Nanobody variants against diphthamide biosynthesis protein 3

The target is diphthamide biosynthesis protein 3 from Basidiomycota: MVAYYDEVEIEDMVFDDVKGVYHYPCPCGDRFEISKAQLANYEDVATCPSCSLIIRVVYDPLDFEDEDTGSTTENESEAEDTNLKKD

The starting nanobody, numbered sequentially along its chain, is: EVQLVESGGGLVQAGGSLRLSCAASGFTFSYIWDGWYRQAPGKQRVVVASINSDGYTYYANSVKGRFTISRDNAKNTVYLQMNSLKPEDTAVYYCARAEPYDGRFYKSWGQGTQVTVSS

Structure prediction before any mutation:
């Protein structure tokens, strides 16, 4: 039995290209995180490094399963490079 | 832009109850969660309870079963019902709201309301 604090569409998360994680604000004061590698491995739970809260990430696994042809890269590079490099 | 104003704090005897209110005013497009935090002198501010926009709640272990967070959307107000109060609940209580804004996240804080629980 798993109690999620929230269910979040991946498009509402923000990608941190330095750490390689999608993140979302945690009420504890830190952030929920999940990596592209986790999503590619069919993991849909983002965790907070500072507390035990978890969220479910709603995403299309096909966006991450096509690793060697670049289709996931196309989606991620458009969102990643533009949004996450601003302070 | 959003302003959060806490009220309902005060002095109460151990075992008593208080209801805190956090009224949000100003413009807000959407929000992720509202939360109640507390800070005792010389300590870090810590989360006590949170409610997200879908109504899902979180409580710190120290307050589970004693505190209840709720929201009145018509009044844009979040409440913290505090029952069975203990001296260790003494702190300044703050409300906070997390919002998405322009591709990132923004957290707003209220000014705080003092809660003092005497033996």
């Amino acid at each position: 039995m798993v109690a999620y604090y929230d269910e979040v569409e991946i498009e509402d998360m923000v990608f941190d290209d330095v750490k390689g994680v999608y993140h979302y604000p945690c009420p504890c004061g830190d952030r929920f995180e999940i990596s592209k590698a986790q999503l590619a491995n069919y993991e849909d739970v983002a965790t907070c490094p500072s507390c035990s809260l978890i969220i479910r990430v709603v995403y299309d696994p096909l966006d991450f399963e096509d690793e060697d042809t670049g289709s996931t890269t196309e989606n991620e590079s458009e969102a990643e490079d533009t949004n996450l490099k601003k302070d | 832009e959003v302003q959060l104003v806490e009220s309902g704090g005060g002095l109460v005897q151990a075992g008593g109850s208080l209801r805190l209110s956090c009224a949000a005013s100003g413009f807000t497009f959407s929000y992720i969660w509202d939360g109640w935090y507390r800070q005792a002198p010389g300590k870090q501010r810590v989360v006590v309870a949170s409610i997200n926009s879908d109504g899902y709640t979180y409580y710190a272990n120290s307050v589970k079963g004693r505190f209840t967070i709720s929201r009145d959307n018509a009044k844009n107000t979040v409440y913290l019902q505090m029952n069975s109060l203990k001296p260790e609940d003494t702190a300044v209580y703050y409300c906070a709201r997390a919002e998405p804004y322009d591709g990132r996240f923004y957290k707003s804080w209220g000014q705080g309301t003092q809660v003092t629980v005497s033996s």

Every structure and effect described here comes from a computed prediction of the complex, not from measurement.

What do S50W+G103V, in the binder's CDR2 and CDR3 loops, do to the starting design?

Result: Predicted affinity falls sharply, so the start remains the incumbent, the best design so far. Binder Ser50 hydrogen-bonds to target Tyr5 and lies against Tyr5 and Pro27, while Gly103 only grazes target Val14. The mutant cannot be placed reliably on the target. Added bulk may crowd the interface, but neither mutation is tested alone.

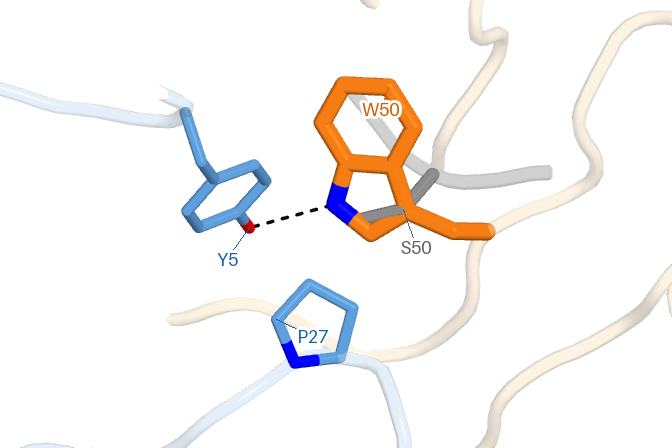
S50W is shown with target Tyr5 and Pro27, with the old side chain gray, the new one orange and target residues blue. These views use one predicted model apiece and draw its polar contacts as dashes; the text follows the consensus of the predictions, so the two can differ.

How does the binder fare with W33F+N52Y, in CDR1 and CDR2?

Result: It is predicted to bind far worse. Binder Trp33 covers target Tyr5, Pro25, Cys26 and Pro27 and hydrogen-bonds to the Pro25 backbone. Binder Asn52 hydrogen-bonds to target Asp6 and the Tyr5 backbone. Phenylalanine lacks tryptophan's ring NH and tyrosine is much larger than asparagine, so either could explain why no dependable complex emerges.

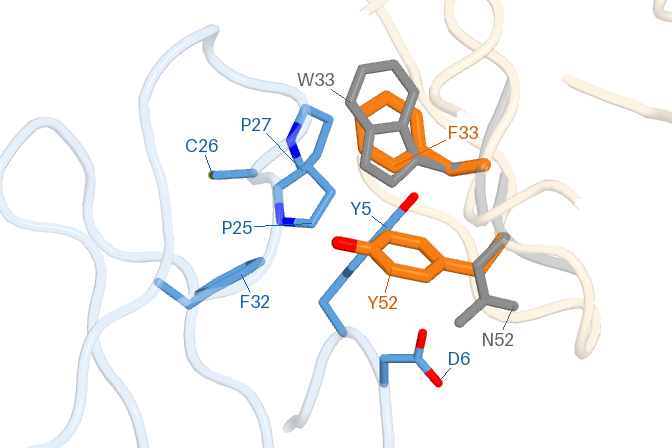
W33F+N52Y is laid onto the earlier pose, with target Tyr5, Asp6, Pro25, Cys26, Pro27 and Phe32.

What follows from Y56S, in CDR2?

Result: Predicted affinity drops steeply. The ring of binder Tyr56 rests on target Tyr5, and with serine there the binder's position becomes uncertain. Serine is probably too short to cover the target ring.

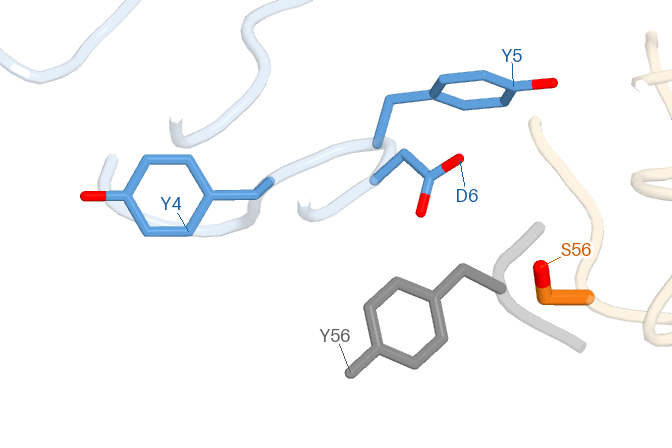
Y56S is shown with target Tyr4, Tyr5 and Asp6.

How does I32L, in CDR1, compare with the incumbent?

Result: This design is predicted to bind worse. Binder Ile32 sits against target Tyr24 and Pro25, whereas the leucine version has no trustworthy placement. The two side chains share size and nonpolar character, which suggests that isoleucine's branching near the backbone matters.

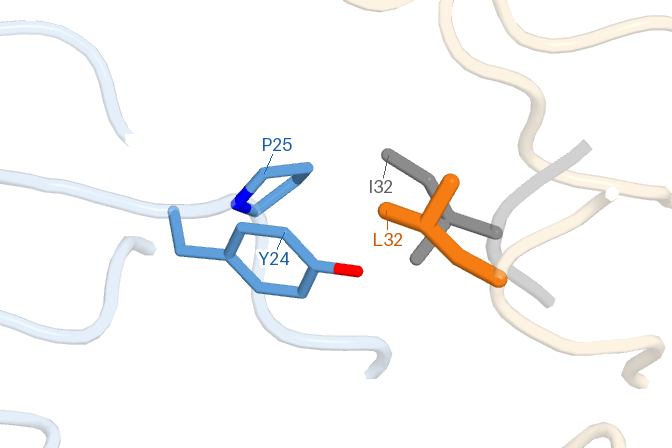
I32L is shown with target Tyr24 and Pro25.

What is the effect of F105I, in CDR3?

Result: A large fall in predicted affinity follows. Binder Phe105 spreads across target Val14, His23, Tyr24 and Pro25. Isoleucine is also hydrophobic, yet leaves the binding arrangement unresolved, so this patch seems to prefer a broad, flat ring.

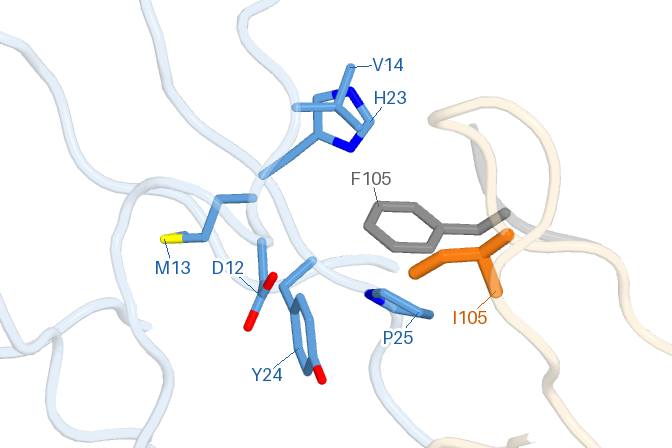
F105I is laid onto the earlier pose, with target Asp12, Met13, Val14, His23, Tyr24 and Pro25.

What happens with A98Y+F105N, both in CDR3?

Result: The pair is predicted to bind much worse. In the incumbent, the small Ala98 meets target Pro25, as does Phe105. The mutant's contacts cannot be read reliably. Tyrosine may not fit at 98, and polar asparagine may be a poor substitute for the ring at 105, but their effects are not separated.

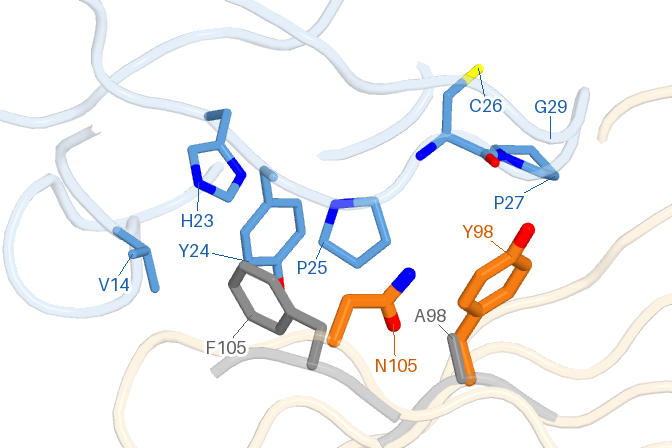
A98Y+F105N is laid onto the earlier pose, with target Val14, His23, Tyr24, Pro25, Cys26, Pro27 and Gly29.

Where does K107Q, in CDR3, leave the binder?

Result: Predicted affinity is essentially unchanged, and the incumbent keeps its lysine. Binder Lys107 just brushes target Gly29, and glutamine makes no lasting contact. The charge at this peripheral position appears to matter little.

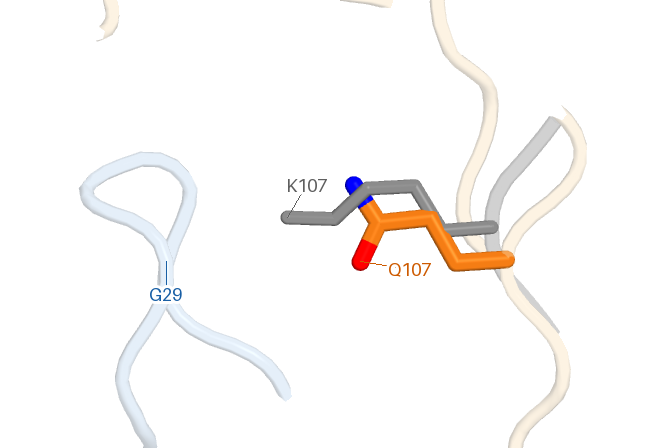
K107Q is shown with target Gly29.

How do S50A+F105R, in CDR2 and CDR3, affect the design?

Result: Predicted affinity falls a long way. Alanine removes the hydroxyl that binder Ser50 offers to target Tyr5, and arginine brings a charge to the largely nonpolar patch under binder Phe105. Either change could be responsible, and no convincing complex is found to distinguish them.

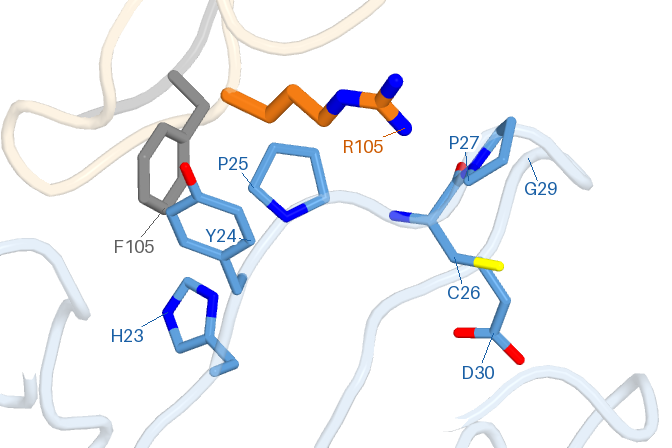
F105R is laid onto the earlier pose, with target His23, Tyr24, Pro25, Cys26, Pro27, Gly29 and Asp30.

What follows from D54K, in CDR2?

Result: The design is predicted to bind better and becomes the incumbent. Binder Asp54 holds a negative charge close to the equally negative target Asp6, whereas Lys54 forms a salt bridge with it. Turning repulsion into attraction is the likely source of the gain, and D54K is carried forward.

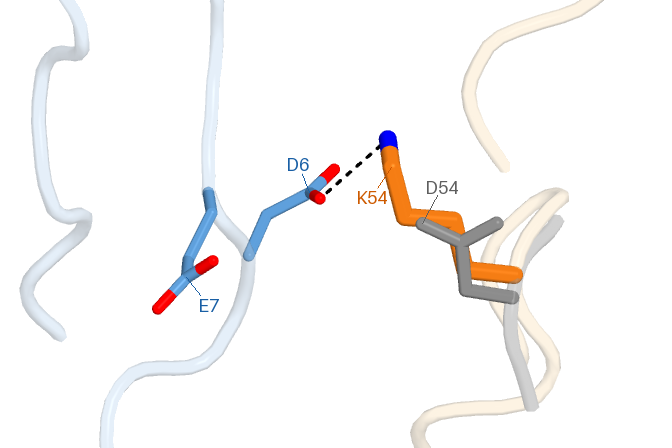
D54K is shown with target Asp6 and Glu7.

How does the new incumbent respond to S50I+N52D, both in CDR2?

Result: It is predicted to bind far worse, and its placement becomes doubtful. Isoleucine cannot reproduce the hydrogen bond from binder Ser50 to target Tyr5. Aspartate at 52 replaces a hydrogen-bond partner of target Asp6 with a like charge. Both are plausible costs, though their shares are unknown.

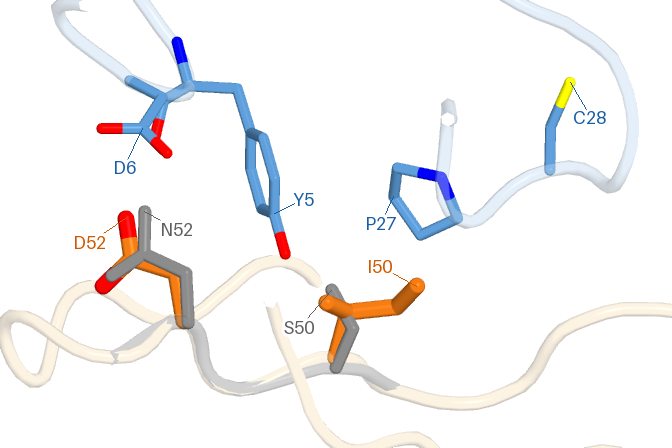
S50I+N52D is laid onto the earlier pose, with target Tyr5, Asp6, Pro27 and Cys28.

What does G103S do in CDR3?

Result: Predicted affinity falls. Serine skims target Val14 just as glycine does, but nearby binder Phe105 loses a contact with target Met13 that it has in the incumbent. Glycine's flexible backbone may help the loop position that ring.

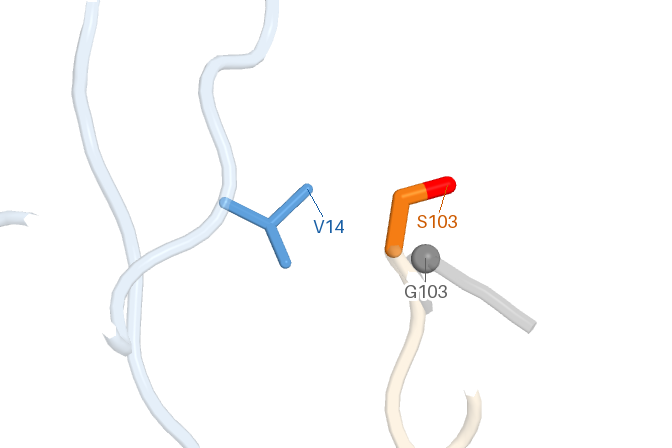
G103S is shown with target Val14.

How does Y58R, in CDR2, fare?

Result: This design is predicted to bind much worse. Like binder Tyr58, arginine lies against target Tyr5 and Leu53. It also adds a hydrogen bond to the backbone of target Ala3, while binder Ser50 gains packing against Tyr5. These contacts do not explain the loss, although a charge beside nonpolar Leu53 could be costly.

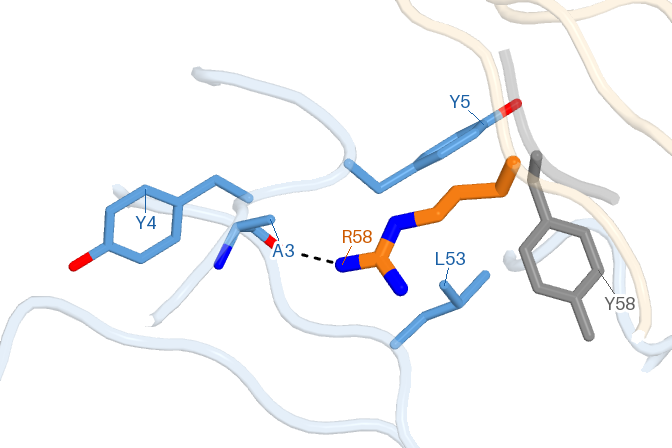
Y58R is shown with target Ala3, Tyr4, Tyr5 and Leu53.

What is the effect of G103P, in CDR3?

Result: Predicted affinity falls heavily. Proline gives up glycine's faint contact with target Val14, and binder Phe105 comes away from both Met13 and His23 of the target. As with serine, the harm seems indirect, with rigid proline perhaps distorting the loop further.

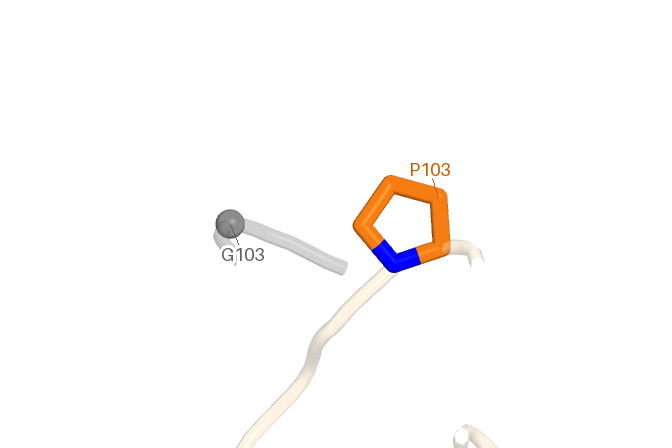
G103P is shown with the old binder laid onto the new pose and no target residue close enough to draw.

How does S50Y, in CDR2, compare with the incumbent?

Result: It is predicted to bind far worse. Binder Ser50 hydrogen-bonds to target Tyr5 and touches Pro27, while the tyrosine version finds no well-defined place on the target. Tyrosine also carries a hydroxyl, so this single mutation points to a shortage of room.

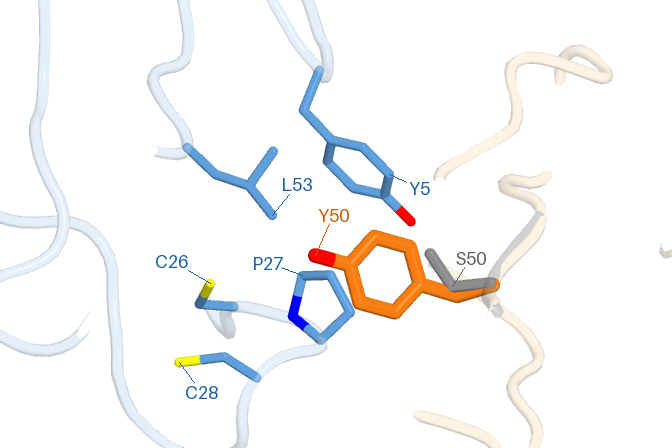
S50Y is laid onto the earlier pose, with target Tyr5, Cys26, Pro27, Cys28 and Leu53.

What happens with I32F, in CDR1?

Result: The loss in predicted affinity is large. The fit of binder Ile32 against target Tyr24 and Pro25 gives way to an uncertain complex. Together with the milder loss from leucine, this suggests a site sensitive to both shape and bulk.

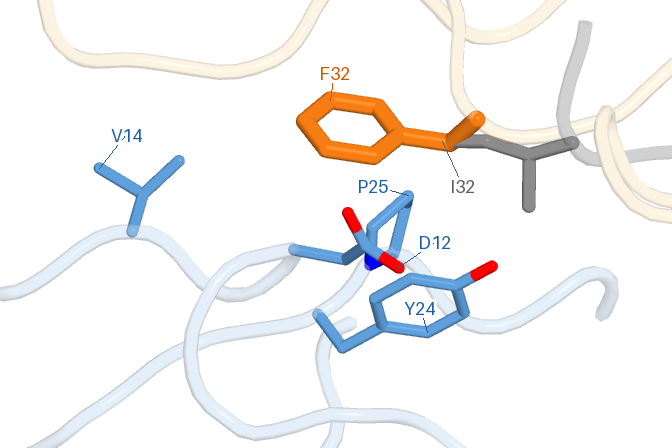
I32F is shown with target Asp12, Val14, Tyr24 and Pro25.

How do Y56R+Y58M, both in CDR2, affect the design?

Result: Predicted affinity rises, and both mutations join D54K in a new incumbent. Binder Tyr56 contacts target Tyr5 and Asp6, while Arg56 keeps only Tyr5 and shows no salt bridge. Binder Met58 retains its predecessor's contacts with target Tyr5 and Leu53. Arginine's long chain may cover Tyr5 where serine could not, and neutral methionine may suit position 58 better than arginine does. The contacts do not show why the pair beats the two tyrosines, and neither mutation can be credited alone.

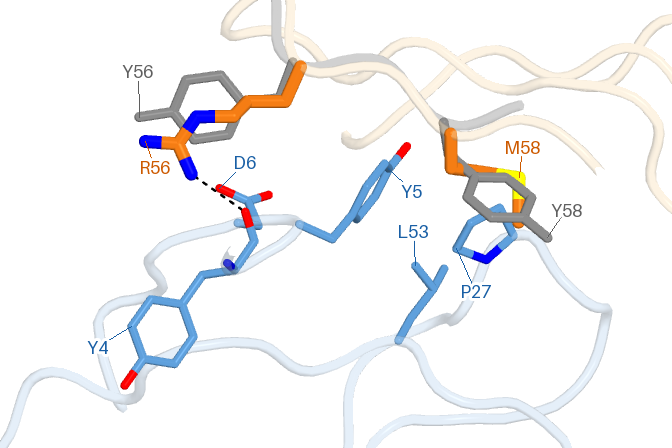
Y56R+Y58M is shown with target Tyr4, Tyr5, Asp6, Pro27 and Leu53.

What does N52Y, in CDR2, do to this incumbent?

Result: The design is predicted to bind much worse. Binder Asn52 no longer hydrogen-bonds to target Asp6 in this incumbent, but it still rests on Tyr5 and bonds to its backbone. Tyrosine leaves no reliable arrangement, probably because its large ring cannot make the same close polar contact.

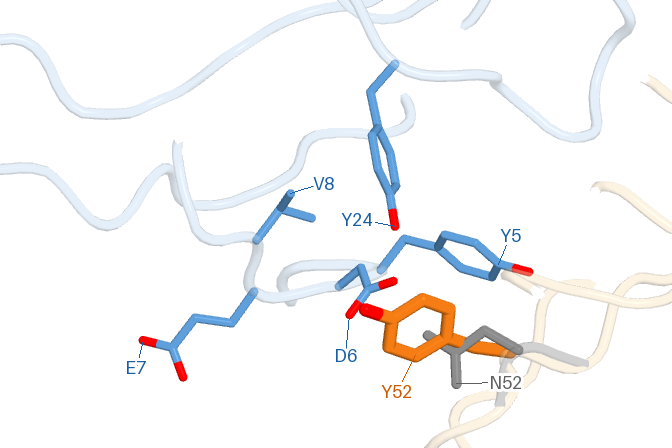
N52Y is laid onto the earlier pose, with target Tyr5, Asp6, Glu7, Val8 and Tyr24.

The best design overall carries D54K+Y56R+Y58M. It is predicted to bind far better than the start, with moderate confidence in its modelled interface.

Its sequence is: EVQLVESGGGLVQAGGSLRLSCAASGFTFSYIWDGWYRQAPGKQRVVVASINSKGRTMYANSVKGRFTISRDNAKNTVYLQMNSLKPEDTAVYYCARAEPYDGRFYKSWGQGTQVTVSS

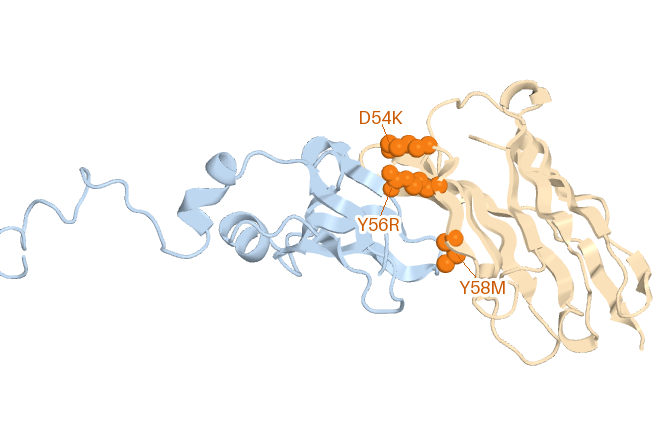
The whole final complex is shown with the target pale blue, the binder pale orange and the side chains that differ from the start as orange spheres.

The predictions favor a binder that covers target Tyr5 and the stretch from His23 to Cys28. Binder Trp33 spans both regions, and it and framework Tyr37 hydrogen-bond to the target backbone at Pro25 and Pro27, respectively. Binder Val47 and Ala98 add small nonpolar contacts. None of these four is varied alone, so their roles rest on the modelled contacts. Over target Tyr24 and Pro25, the preferred binder residues are isoleucine at 32 and aromatic phenylalanine at 105, apparently helped by a flexible glycine at 103.

Around target Tyr5, the predictions favor small hydrogen-bonding residues, Ser50 and Asn52, along with longer side chains at binder positions 56 and 58, where arginine with methionine is the best pairing tried. They also favor a positive charge at binder position 54, facing target Asp6. They argue against bulky rings at binder positions 32, 50 and 52, a negative charge at 54, a short side chain at 56, arginine at 58, a stiffer backbone at 103 and loss of the ring at 105.